Nanobody edits against a glutaredoxin

The starting design is a nanobody that sits against a helix and a neighbouring strand of a glutaredoxin from Actinomycetota. Every structure and binding effect described here is computed, not measured.

Target: MTGASPQPAGEPQLGATRVDITVVSTPACHYCADAELALTVIADRYPIHVRIVELESPEGLRLTARHRPAMSPLVLVNGQFFSAGRLPRKKLLAVLSTAIAEGTSSGDGSWVAS

Starting design: QLQLQESGPGLVKPSETLSLTCTVSGGRISTSGYFNSWIRQPPGKGLEWIGHIKLNVLPYYNPSLENRVTISVDTSKNQFSLKLSSVTAADTAVYYCARSTIIYRDSGEYDYRGQGTLVTVSS

The two are predicted to dock like this:
């Protein structure tokens, strides 16, 4: 709890046991719903932590101003721009596989199933 | 503020269906961005995620339970529900409904969680 510094989530994108994903979402957005479902399924096999951020929230406004996505949803992986609009699932899985293999695979490659 | 309340029978016979309802108040179940989830905690054990449903999206269930689980939403009543079929004593637990903007399997991290209701399966 207090052993985790307030800053560590913003520093290394790799080397952690999980990958942090942020989705800036808006109501009545088909691409947002599709991305969230895909991430729900991916979460069964990959150690991802997904935050859904409302576009009009203070954080959503700051992220949108910083990354200037052309369309929703904005998706960040470990705090860095990944995509805007339709989630490129194949590209995401490749990024996740690389990030986990380089930083966090502890030798048996077993990922959280539940 | 938004609040969740579980309701349903506290005692269920083996082989029957456990049925629970979560009533949402202080907010609308149709609000975008939220997963409506069921979780449980068997006596002396950790939390187990059962599944979730989001409006206009097919429900998704814990693979270990999926053959027995149905989660549904009734937006007109501002409720979502759980049915767990073919129960045994192993299904005795405190059941919680929850709502969250987070997907993460390794913790019970939820924006809102109900008080919980004990369901005992008499064996």
């Amino acid at each position: 709890m207090t052993g985790a510094s307030p800053q560590p989530a913003g520093e290394p994108q790799l080397g952690a046991t999980r990958v942090d994903i942020t989705v800036v979402s808006t109501p009545a957005c088909h691409y947002c719903a599709d991305a969230e479902l895909a991430l729900t399924v991916i979460a069964d096999r990959y150690p991802i932590h997904v935050r859904i951020v409302e576009l009009e929230s203070p954080e959503g406004l700051r992220l949108t101003a910083r990354h200037r996505p052309a369309m929703s949803p904005l998706v960040l992986v470990n705090g860095q721009f990944f995509s805007a609009g339709r989630l490129p699932r194949k590209k995401l899985l490749a990024v996740l596989s690389t990030a986990i293999a380089e930083g966090t695979s502890s030798g048996d490659g077993s990922w959280v199933a539940s | 503020q938004l609040q969740l309340q579980e309701s349903g029978p506290g005692l269920v016979k083996p082989s029957e269906t456990l049925s629970l309802t979560c009533t949402v108040s202080g907010g609308r179940i149709s609000t975008s961005g939220y997963f409506n989830s069921w979780i449980r905690q068997p006596p002396g054990k950790g939390l187990e995620w059962i599944g979730h449903i989001k409006l206009n999206v097919l429900p998704y269930y814990n693979p270990s339970l999926e053959n027995r689980v149905t989660i549904s939403v009734d937006t007109s009543k501002n409720q979502f529900s759980l049915k767990l079929s073919s129960v045994t004593a192993a299904d005795t637990a405190v059941y919680y409904c929850a709502r969250s903007t987070i997907i993460y399997r390794d913790s019970g991290e939820y924006d809102y969680r109900g008080q919980g209701t004990l369901v005992t399966v008499s064996s």

Numbering runs sequentially along each chain, not by an antibody scheme, and residues are the nanobody's unless marked as the target's. In CDR3, Thr101 and Ile103 form backbone hydrogen bonds with the target strand at Ile52 and Val50, while Arg105 reaches Asp44 on the target helix. CDR2 meets that helix through His52, Lys54 and Tyr60. Each candidate is made from the baseline, the best design so far, and replaces it only by ranking higher.

1. How does the candidate with F35G and V57F stack up against the baseline on binding? Prediction: far behind it. In the baseline, Phe35 of CDR1 rests against target Ile52, and Val57 of CDR2 grazes target Ala33. The candidate has no reliable pose. Removing one ring may leave a hollow, and adding another may crowd the helix, but the effects cannot be separated.

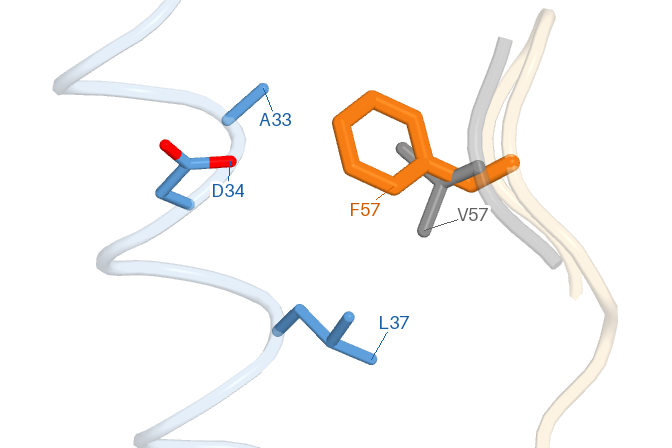
V57F overlaid on the baseline pose, with the old side chain gray, the new one orange, and target Ala33, Asp34 and Leu37 blue. Each close-up shows one of several predicted models, with close polar atoms joined by dashes; a bond that most other predictions lack is treated as absent in the text.

2. Do Y60V and I103V together strengthen, weaken or preserve binding? Prediction: they weaken it greatly. Tyr60 lies across target Thr40, Val41 and Asp44, hydrogen bonding to the last, while Ile103 nestles against target Leu39, Thr40 and Val50. Valine is shorter than either and has no hydroxyl, so lost reach is plausible, although the candidate cannot be placed with confidence.

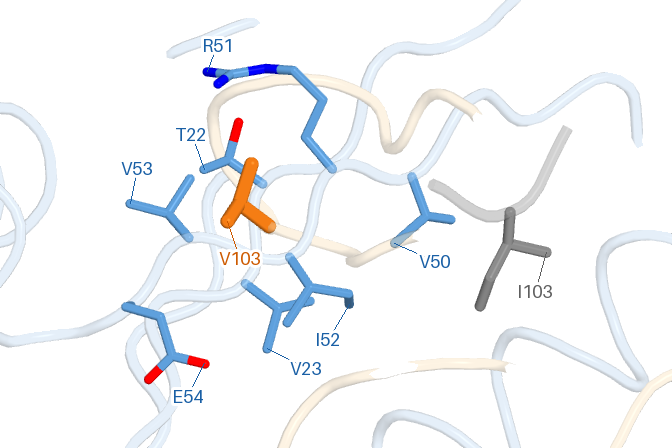
I103V overlaid on the baseline pose, near target Val50, Arg51 and Ile52.

3. Is it true that N36W and Y104S would leave binding unaffected? Prediction: no, binding would rise sharply. Position 36 in CDR1 has no lasting target contact before or after. Tyr104 touches target Arg18 and His49, whereas serine keeps only His49, and nearby Ile102 gains contact with target Arg51. The smaller residue may let CDR3 settle, or tryptophan may support the nanobody's own fold. Both edits enter the baseline.

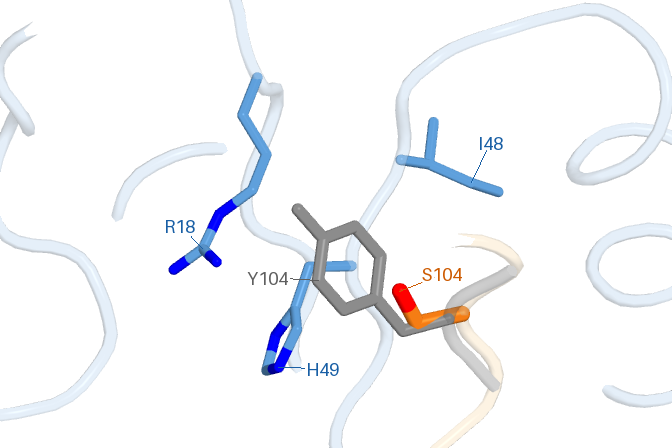
Y104S with target Arg18, Ile48 and His49.

4. Assuming the Y60N candidate were built, would it beat the baseline at binding? Prediction: probably not; it would fall far short. Asparagine still reaches target Thr40 but loses target Val41 and Asp44, including the hydrogen bond. The nanobody shifts, bringing Phe35 and Ile103 against target Glu36 and Trp49 against target Thr40, without making up the loss. A short polar side chain apparently cannot span the helix as tyrosine does.

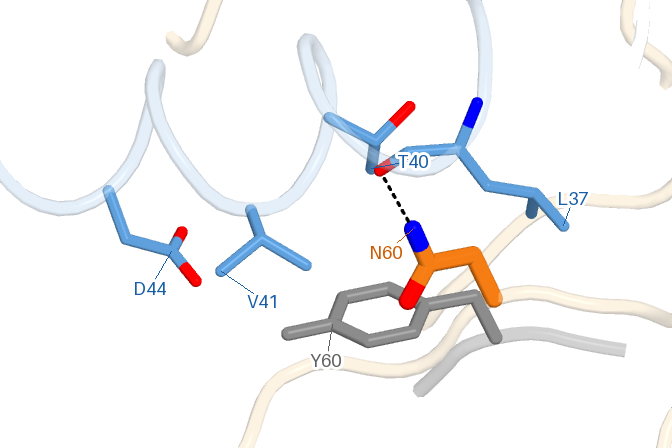
Y60N with target Leu37, Thr40, Val41 and Asp44.

5. How does the candidate with I103L and R105Y compare with the baseline? Prediction: far behind it. Arg105 forms a salt bridge with target Asp44 and a hydrogen bond to the backbone of target Thr40. Tyrosine lacks the charge for that bridge, and leucine branches differently where Ile103 fits between helix and strand. No dependable pose emerges to show which matters more.

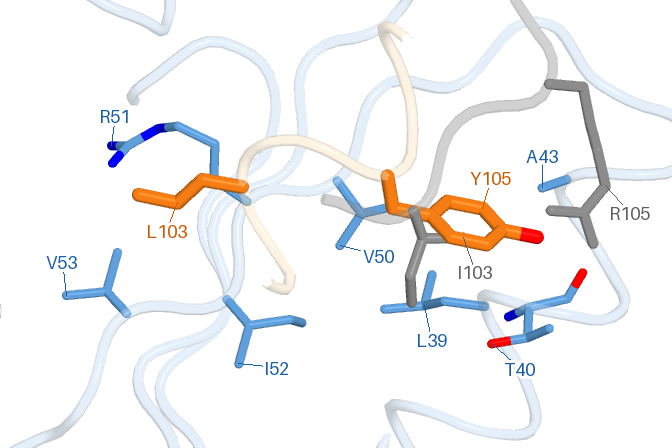
I103L and R105Y overlaid on the baseline pose, near target Leu39, Thr40, Ala43 and Val50.

6. What is your best estimate of how I103T and R105N affect binding? Prediction: they weaken it greatly. Threonine puts a smaller, polar group where Ile103 meets hydrophobic target Leu39 and Val50, and asparagine lacks the length and charge with which Arg105 engages target Asp44. Either could be costly, but the candidate's placement is too uncertain to tell.

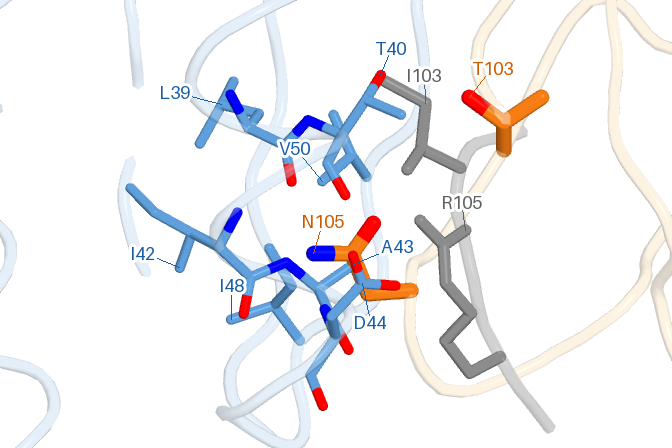
I103T and R105N overlaid on the baseline pose, near target Leu39, Thr40, Asp44 and Val50.

7. Would H52Q leave binding unaffected? Prediction: no, binding would drop. In this baseline His52 only brushes target Thr40, and glutamine does the same. The contacts do not explain the loss.

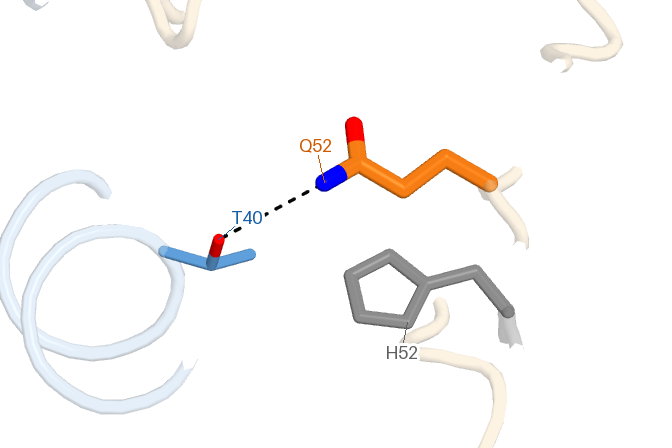
H52Q with target Thr40.

8. If built, would the candidate with F35Y and N56S bind better than the baseline? Prediction: most likely, yes. Position 35 trades contact with target Ile52 for a hydrogen bond to target Glu36, whose carboxylate suits tyrosine's hydroxyl. Ser56 grazes target Ala33, where asparagine has no stable contact. The pose shifts, with Val57 settling against target Ala33 and Ile103 exchanging target Leu39 for target Ile52. The new bond may contribute, but the gain belongs to the pair, and both edits are carried forward.

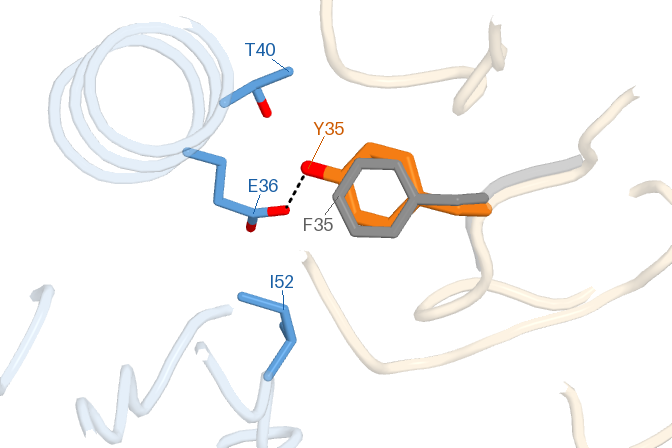
F35Y with target Glu36, Thr40 and Ile52.

9. Where does the candidate with G33N and Y60N stand against the baseline? Prediction: far behind it. Asn33 in CDR1 makes fuller contact with target Glu54 than glycine does. However, Asn60 keeps only target Thr40, giving up target Leu37, Val41 and Asp44, and Ile103 leaves target Ile52 as the pose shifts. Given candidate 4, Y60N is the likelier cause.

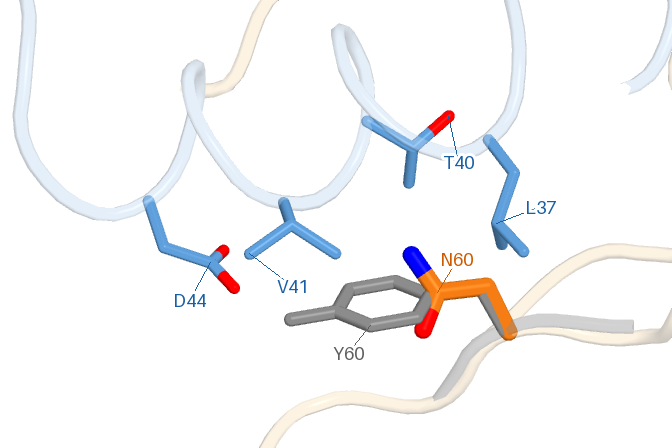
Y60N beside target Leu37, Thr40, Val41 and Asp44.

10. Would T101D and S107D strengthen, weaken or preserve binding? Prediction: they would weaken it severely. Thr101 pairs its backbone with target Ile52, while Ser107 lightly touches target Pro12 and His49. Two added negative charges might unsettle CDR3 or be costly to shield from water, but without a trustworthy pose this remains conjecture.

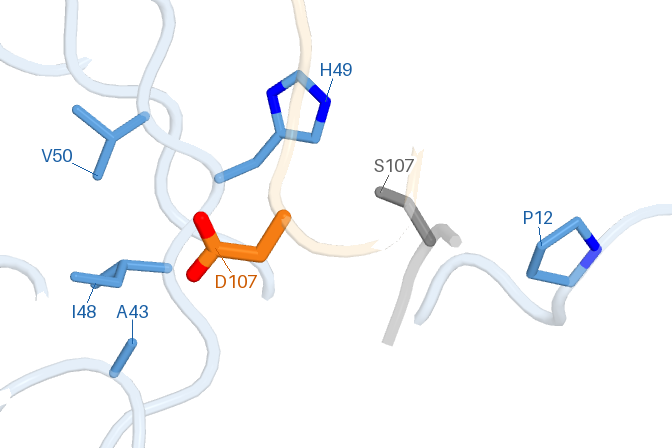
S107D overlaid on the baseline pose, near target Pro12, Ile48 and His49.

11. Is it true that Y35F and Y60N would make no difference to binding? Prediction: no, binding would drop steeply. Phe35 loses the hydrogen bond to target Glu36 and only skims target Ile52. Asn60 again retains just target Thr40, and the shifted Ile103 loses target Ile52. Both tyrosine hydrogen bonds to the helix are gone, though Y60N alone could account for a large loss.

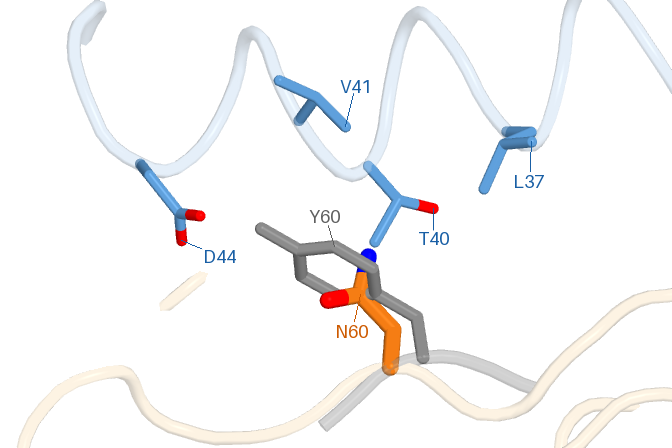
Y60N near target Leu37, Thr40, Val41 and Asp44.

12. Would a candidate built with S104N and E109D beat the baseline at binding? Prediction: probably not; it would fall short. Asn104 touches target His49 as serine does. Asp109 in CDR3 keeps glutamate's hydrogen bond to that histidine but no longer lies against it. The shorter acid may fit less snugly, although neither edit is tested alone.

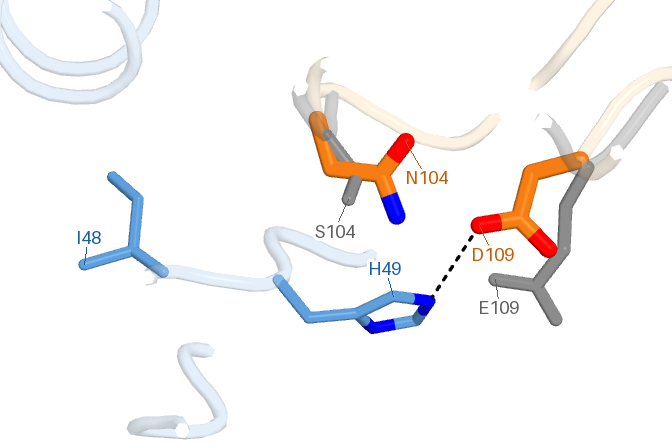
S104N and E109D with target Ile48 and His49.

13. How does the candidate with V57I and Y60F stack up against the baseline? Prediction: behind it. Ile57 meets target Ala33, Glu36 and Leu37, just as valine does. Phe60 holds target Thr40 and Val41 but loses target Leu37 and Asp44, having no hydroxyl for the hydrogen bond. The setback is smaller than with Y60N, suggesting that ring and hydroxyl both contribute, though V57I may also play a part.

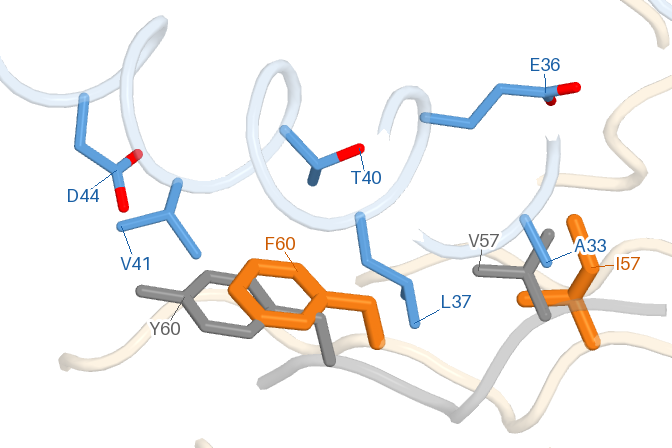
Y60F and V57I with target Ala33, Glu36, Leu37, Thr40, Val41 and Asp44.

14. By your estimate, do Y60N and I103L strengthen, weaken or preserve binding? Prediction: they weaken it greatly. The baseline holds the target helix with Tyr60 and touches target Thr40, Val50 and Ile52 with Ile103. With both changed, no convincing pose is found. Since Y60N is damaging alone, this says little about leucine.

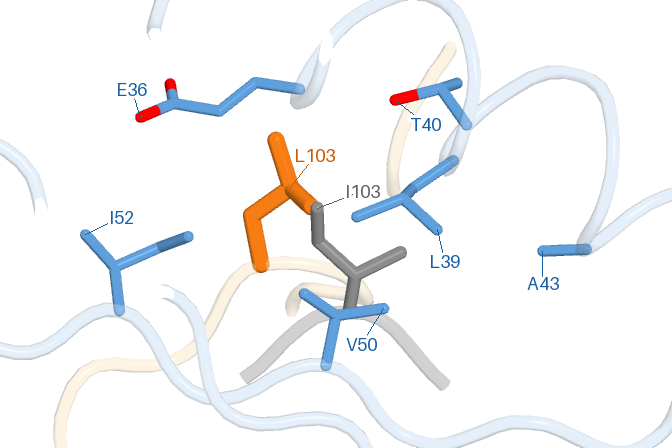
I103L with target Leu39, Thr40, Val50 and Ile52.

15. Would binding be unchanged by H52T and L58F? Prediction: no, it would drop sharply. His52 now rests against target Thr40, a contact that threonine fails to keep. Phe58 in CDR2 touches target Leu37 as leucine does, while target Ile52 loses the nanobody's Ile103 and gains its Tyr35. A gap at position 52 or extra bulk at 58 could be responsible.

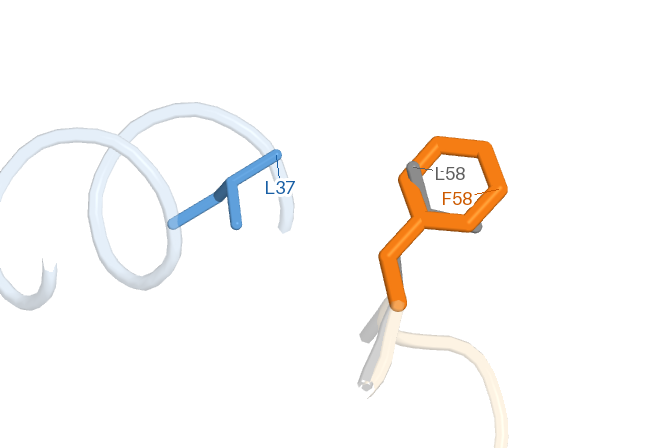
L58F with target Leu37.

16. Assuming the L58G candidate were built, would it bind better than the baseline? Prediction: most likely, yes. Glycine gives up leucine's contact with target Leu37. Elsewhere, Lys54 comes to rest against target Glu36, and Arg105 loses close packing with target Asp44 while keeping the salt bridge. Glycine's flexible backbone may let CDR2 sit with less strain. L58G joins the baseline.

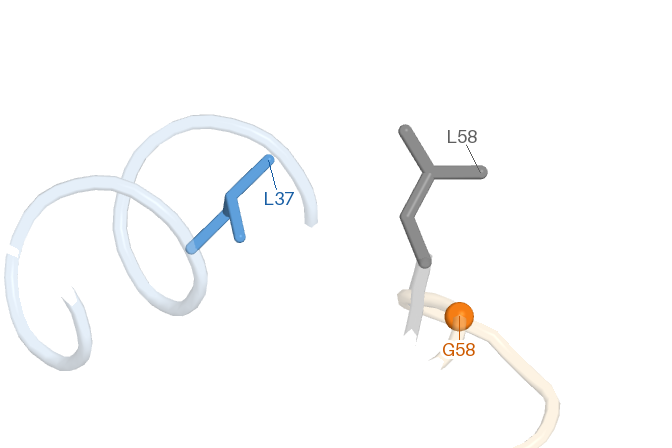
L58G with target Leu37.

17. How do I103L and R105Y fare against this baseline? Prediction: far behind it. Leu103 keeps its strand contacts, including the backbone bond, but exchanges target Leu39 and Thr40 for target Glu36. Tyr105 hydrogen bonds to target Asp44, losing the salt bridge and the bond to target Thr40. In the shifted pose, His52 loses packing against target Thr40, as does Tyr60 against target Asp44. New hydrogen bonds from Ser104 to the target backbone at Ile48 and Val50 apparently cannot offset a poorer fit to the helix.

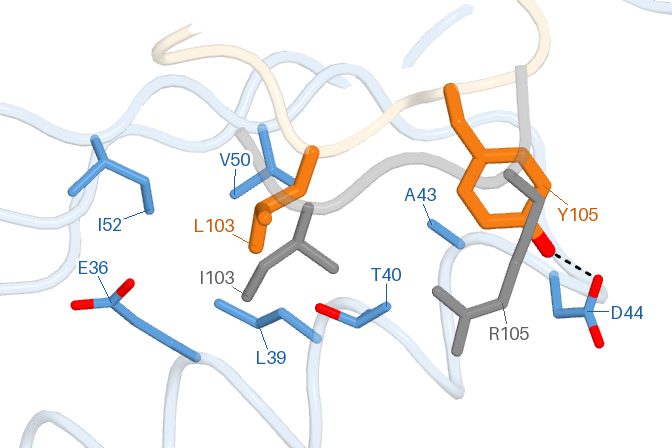
I103L and R105Y with target Glu36, Leu39, Thr40, Asp44, Val50 and Ile52.

The best design overall is candidate 16, which carries F35Y, N36W, N56S, L58G and Y104S and is predicted to bind far better than the start.

Final design: QLQLQESGPGLVKPSETLSLTCTVSGGRISTSGYYWSWIRQPPGKGLEWIGHIKLSVGPYYNPSLENRVTISVDTSKNQFSLKLSSVTAADTAVYYCARSTIISRDSGEYDYRGQGTLVTVSS

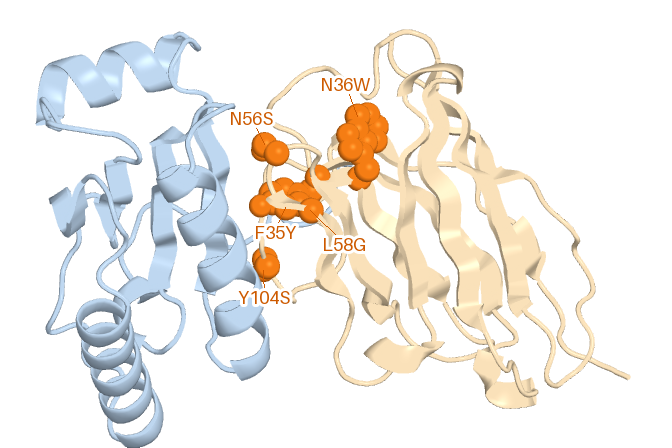
The final complex, with the target pale blue, the nanobody pale orange, and side chains that differ from the start as orange spheres.

The predictions favor a binder that holds the target's strand and helix together. Along the strand, that means backbone pairing through Thr101 and Ile103, with the isoleucine side chain bridging to the helix. Ile102, a small Ser104 and a long, acidic Glu109 gather around target His49. On the helix, target Asp44 is best served by tyrosine at 60 and positively charged arginine at 105. Target Glu36 takes a hydrogen bond from Tyr35 and a salt bridge from Lys54, with His52 and hydrophobic Val57 covering the helix nearby. Glycine at 58 is favored without a steady contact of its own, and Trp36 is supported only together with Ser104.

The predictions argue against replacing Tyr60 or His52, and against the paired edits that reshape Ile103 while removing the charge at 105, or put aspartate at both 101 and 107.